The target was bacterial holo-[acyl-carrier-protein] synthase: MPIVGHGVDLTEIDRVARMLDEHGVRFRDRVFTAAEQSYAEAARRGRAERYAARFAGKEAVLKALGTGLRGGMRWTEIAFEHTPRGGPVVALSGRCRVVADGLGVVAWHVSFSHVRGPGGESHGSGLALASVIAWGEEPLRATSGAGC

The starting binder was a nanobody: EVQLVESGGGLVQPGGSLRLSCAASGFTFEFYDMSWVRQAPGKGLEWIGRINFLGGTNYNPSLKSLVTISRDNSKNTLYLQMNSLRAEDTATYYCAKDDDEFFFGGNDISGLDYWGQGTTVTVSS

The site was largely helical. Target residues Val16, Met19, Phe27, Val31, Phe55, Leu62 and Trp75 offered hydrophobic surface, accompanied by the polar Arg15, Glu22, His23, Arg26, Arg30 and Glu59 and a loop carrying Arg70, Met73 and Arg74. Numbering is sequential along each chain and follows no antibody scheme. All structures and outcomes here were predicted, not measured. Each round edited the parent sequence, meaning the best design up to that point.

Round 1 changed phenylalanine 102 to tyrosine and phenylalanine 103 to leucine in CDR3, and computed binding went down. Binder Phe102 had rested against target Met19, Arg26, Phe27 and Arg30, whereas tyrosine reached only Gly72. Leucine kept target Arg74 but traded Gly72 and Met73 for Trp75. A hydroxyl may be hard to bury at position 102, although the edits were not separated.

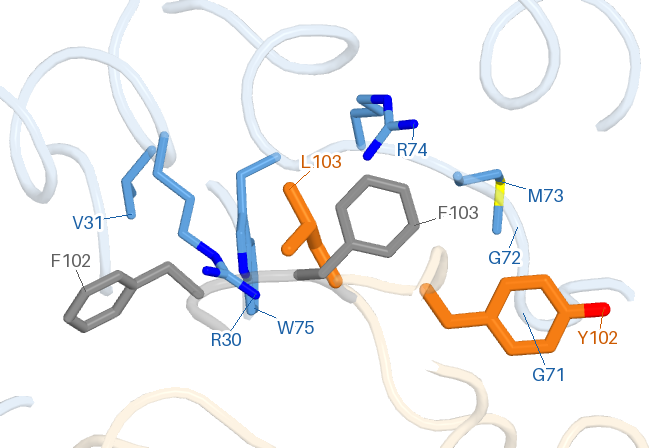
Phenylalanine 102 to tyrosine and phenylalanine 103 to leucine, with old side chains gray, new ones orange, and target residues including Arg30, Gly72 and Trp75 blue. Throughout, dashed lines are the polar contacts of just the one model drawn; only those that persist from model to model count as bonds in the text.

Round 2, glutamate 30 to tyrosine in CDR1, was strongly disfavored by the calculation. The glutamate had sat near the like charge of target Glu22. The variant could not be placed reliably, so contacts cannot explain the drop.

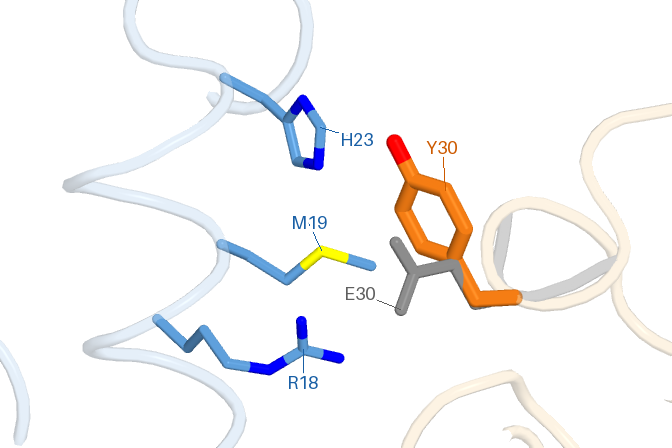
Glutamate 30 to tyrosine, overlaid on the parent pose beside target Arg18, Met19 and His23.

Round 3 paired phenylalanine 31 to methionine in CDR1 with phenylalanine 104 to serine in CDR3, and computed binding went up. Methionine kept only target His23, releasing Met19 and Arg26. Serine gave up the ring's packing against target Leu62 and Met73, but hydrogen-bonded to Glu59 and, backbone to backbone, to Leu69. These bonds may have outweighed the lost packing. Both edits entered the parent sequence.

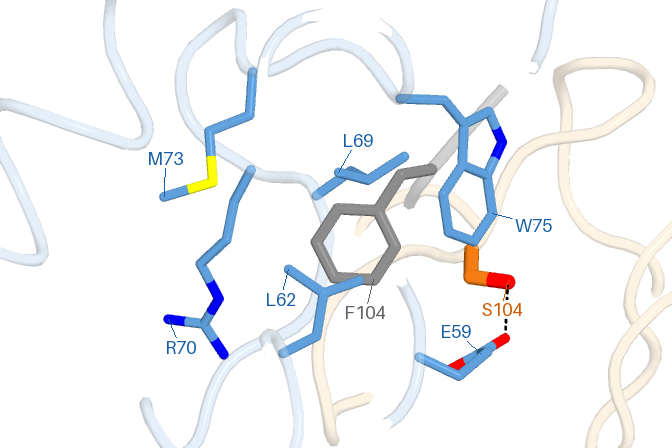
Phenylalanine 104 to serine near target Glu59, Leu69 and Trp75.

Round 4 changed phenylalanine 103 to glycine and serine 104 to valine, a pair the calculation favored. Position 103 exchanged contact with target Leu69 for a backbone hydrogen bond to Trp75. Valine lost serine's hydrogen bonds and settled against target Arg70, Met73, Arg74 and Trp75. Glycine's flexibility may have let the loop seat a compact hydrophobic neighbor, but neither edit can be credited alone. Both were carried forward.

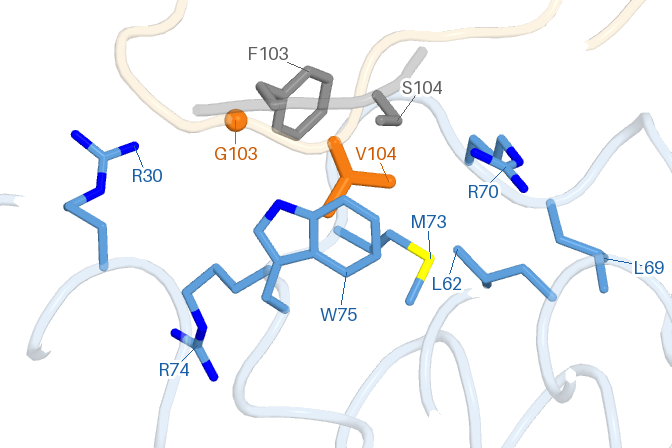
Phenylalanine 103 to glycine and serine 104 to valine beside target Met73, Arg74 and Trp75.

In round 5, phenylalanine 53 to leucine in CDR2 sent computed binding sharply down. Leucine touched the same target residues, Phe27, Val31, Phe55 and Trp75, but the binder shifted and its Glu101 lost a salt bridge to target Arg26. This aromatic pocket probably suits a full ring better.

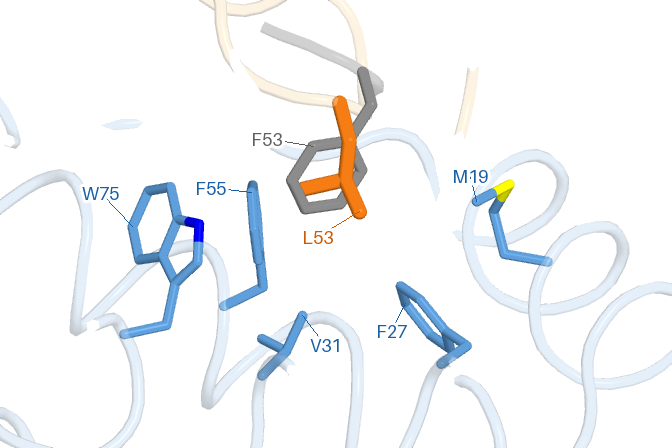
Phenylalanine 53 to leucine among target Phe27, Val31, Phe55 and Trp75.

In round 6, aspartate 99 to arginine in CDR3 raised computed binding. Neither side chain touched the target consistently, and binder Asp100 lost a salt bridge to target Arg30, so the contacts leave the gain unexplained. Arg99 joined the parent sequence.

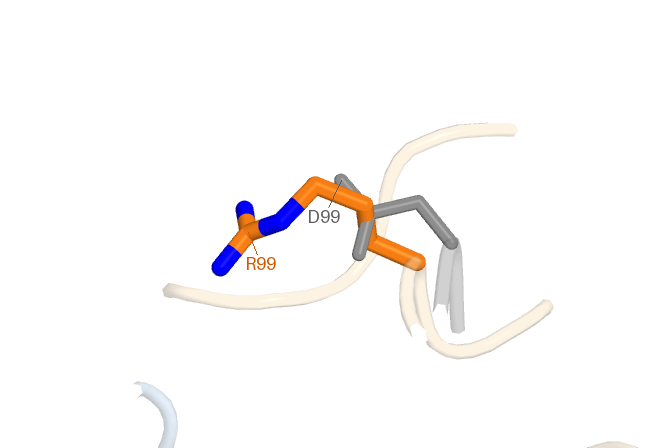
Aspartate 99 to arginine, with no target residue near enough to draw.

Round 7 combined glycine 103 to methionine with valine 104 to lysine and was disfavored by the calculation. Methionine leaned on target Arg30 but lost the backbone bond to Trp75. Lysine formed a salt bridge with target Glu59 and moved from Met73 and Arg74 to Leu62 and Leu69. The new charge pair apparently did not repay those losses.

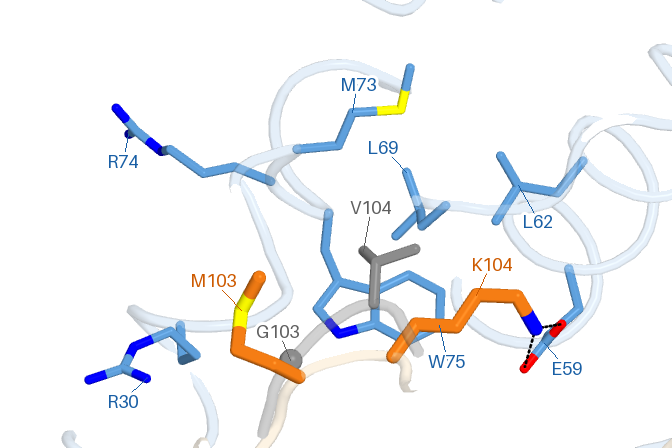
Glycine 103 to methionine and valine 104 to lysine near target Arg30, Glu59 and Trp75.

With glutamate 30 to threonine and valine 104 to tryptophan in round 8, computed binding fell. In the parent sequence, Glu30 now lay against target Met19 and His23 and hydrogen-bonded to the histidine; threonine kept only that bond. Tryptophan reached target Leu62 and Leu69 but left Arg74, and binder Gly103 lost its bond to target Trp75, perhaps because the large ring displaced the loop.

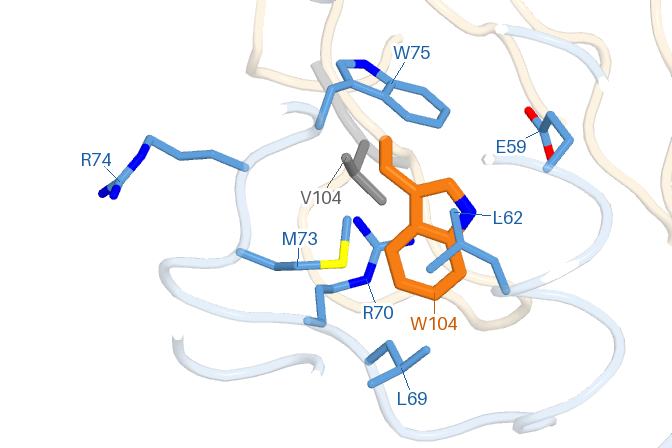
Valine 104 to tryptophan among target Leu62, Leu69, Met73 and Trp75.

Round 9 tried glutamate 30 to tyrosine with leucine 54 to tryptophan in CDR2, and computed binding dropped steeply. Tyrosine held target His23 but not Met19. Tryptophan kept leucine's target partners, Arg15, Val16, Met19 and Phe55, and added Thr11, yet binder Asn52 and Phe53 lost touch with target Phe55 and Val31, respectively. Since the tyrosine had already fared badly alone, the tryptophan's share was unclear.

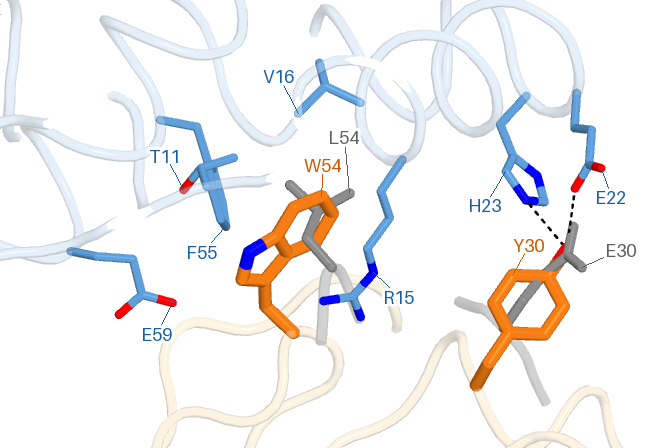
Leucine 54 to tryptophan and glutamate 30 to tyrosine near target Thr11, Arg15, His23 and Phe55.

Glutamate 30 to lysine, in round 10, was disfavored by the calculation. It turned the like-charge pairing with target Glu22 into a salt bridge, but abandoned Met19 and His23. Salt bridges at a protein surface compete with water, and this one seemed worth less than the contacts it replaced.

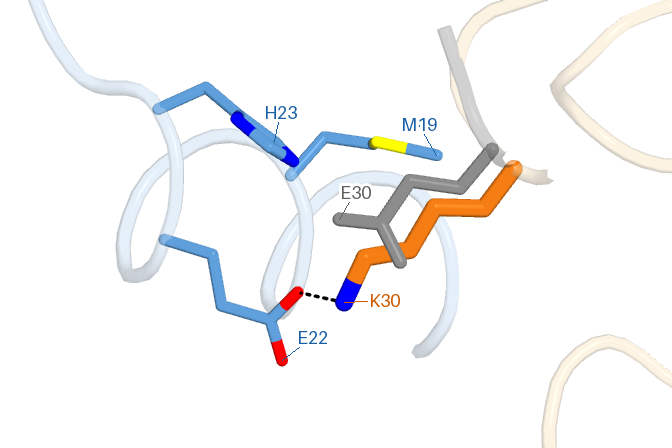
Glutamate 30 to lysine beside target Met19, Glu22 and His23.

Round 11 changed phenylalanine 53 to methionine, and computed binding went down. The flexible chain stayed in the pocket, exchanging target Val31 for Met19. Together with the leucine result, this suggested that ring shape mattered as well as hydrophobicity.

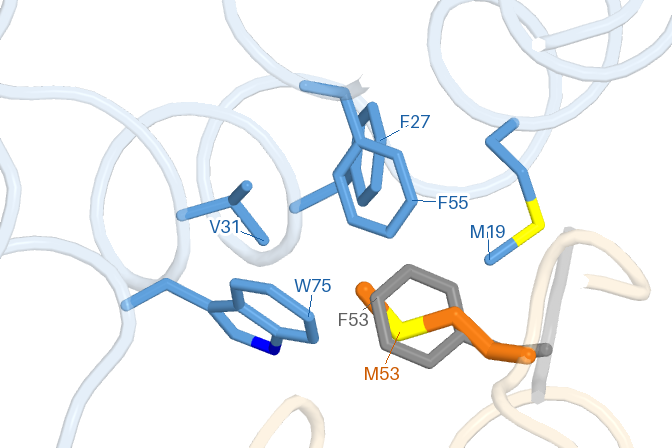
Phenylalanine 53 to methionine among target Met19, Phe27, Val31, Phe55 and Trp75.

Round 12, asparagine 107 to tyrosine with aspartate 108 to glutamate in CDR3, lowered computed binding greatly. Tyrosine lost asparagine's glancing contact with target Arg70, while glutamate formed a salt bridge to that arginine, which the shorter aspartate had lacked in the parent sequence. The binder also moved, and its Phe53 parted from target Val31 and Trp75, a plausible source of the loss.

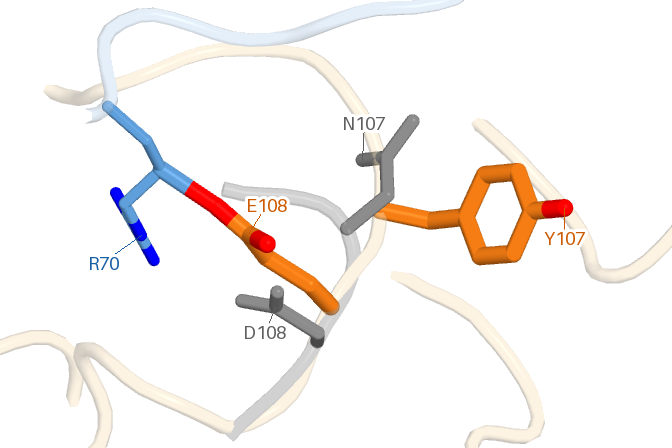
Asparagine 107 to tyrosine and aspartate 108 to glutamate beside target Arg70.

In round 13, glutamate 30 to methionine left computed binding essentially unchanged, and the glutamate stayed. Methionine lost the hydrogen bond and the charge repulsion but lay against target Met19, Glu22 and His23. Covering both Met19 and His23 thus appeared more important than charge.

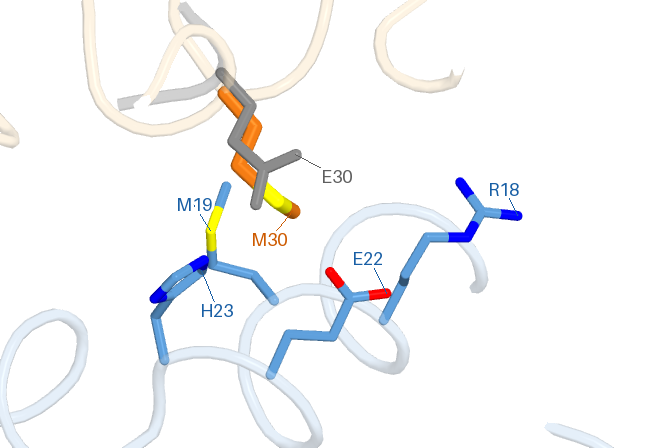
Glutamate 30 to methionine near target Met19, Glu22 and His23.

Round 14 joined asparagine 58 to leucine in CDR2 with glycine 106 to tyrosine in CDR3, which the calculation disfavored. Leucine still grazed target Lys63 but no longer Glu59, while tyrosine pressed on Arg70 and Gly71, which glycine had only brushed. Binder Phe53 again lost target Val31 and Trp75, so contact with the loop may have come at the pocket's expense.

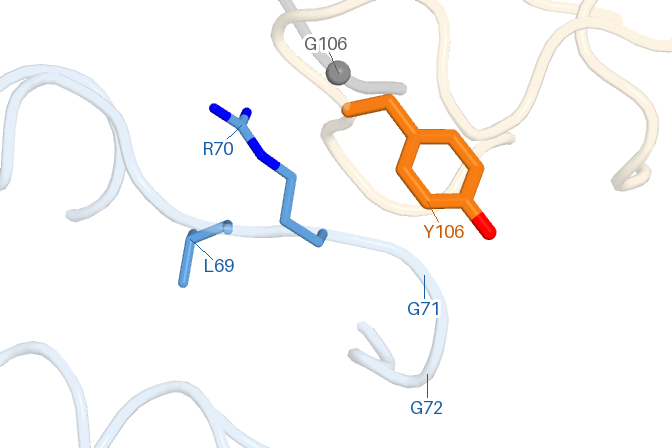
Glycine 106 to tyrosine beside target Arg70 and Gly71.

Round 15, glutamate 101 to threonine in CDR3, was about neutral in the calculation and was not kept. Salt bridges to target Arg26 and Arg30 gave way to a backbone hydrogen bond to Arg30, suggesting that those charge pairs were dispensable.

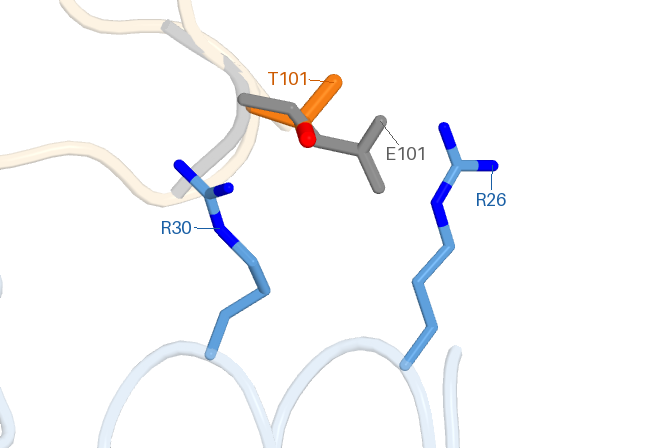
Glutamate 101 to threonine beside target Arg26 and Arg30.

Round 16 tested valine 104 to tryptophan alone, and computed binding went far down. The ring kept target Trp75 but swapped Met73 and Arg74 for Leu62 and Leu69. Binder Met31 and Phe53 also lost target Arg26 and Val31, respectively, hinting that bulk here disturbed the wider interface.

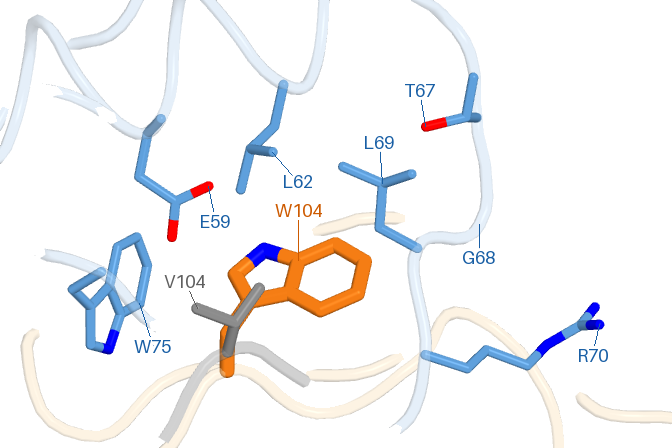
Valine 104 to tryptophan near target Leu62, Leu69 and Trp75.

The best design was therefore the parent sequence from round 6, with Met31, Arg99, Gly103 and Val104. The calculation favored it strongly over the start and modelled its interface with confidence.

Its sequence was: EVQLVESGGGLVQPGGSLRLSCAASGFTFEMYDMSWVRQAPGKGLEWIGRINFLGGTNYNPSLKSLVTISRDNSKNTLYLQMNSLRAEDTATYYCAKDRDEFGVGGNDISGLDYWGQGTTVTVSS

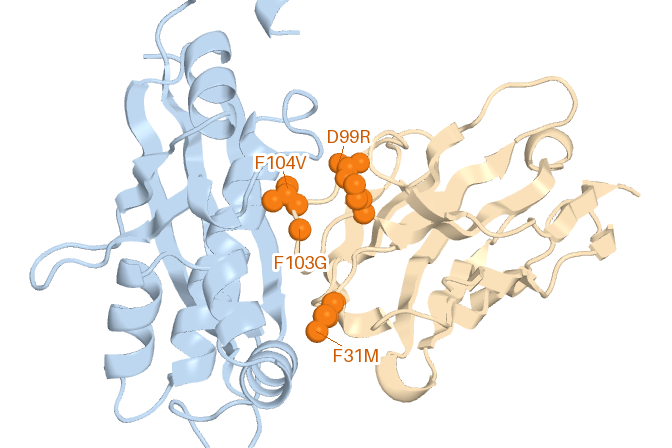
The final complex, with the target pale blue, the binder pale orange and side chains that differ from the start as orange spheres.

Against this target, the predictions favored an interface built on binder Phe53, Leu54 and Phe102. Position 53 did best with an aromatic ring among target Phe27, Val31, Phe55 and Trp75. Binder Leu54 supplied aliphatic packing near target Arg15 and Val16, and binder Phe102 laid a nonpolar ring across target Met19, His23, Arg26, Phe27 and Arg30, though neither was edited alone. The preferred CDR3 continued with Gly103, its backbone bonded to target Trp75, and a small hydrophobic Val104. Binder position 30 accepted glutamate or methionine lying against target Met19 and His23, position 101 did not need its charge, and Arg99 helped for no visible reason. The predictions argued against tyrosine at 30, nonaromatic replacements at 53, tryptophan at 104, and new salt bridges gained at the cost of existing packing.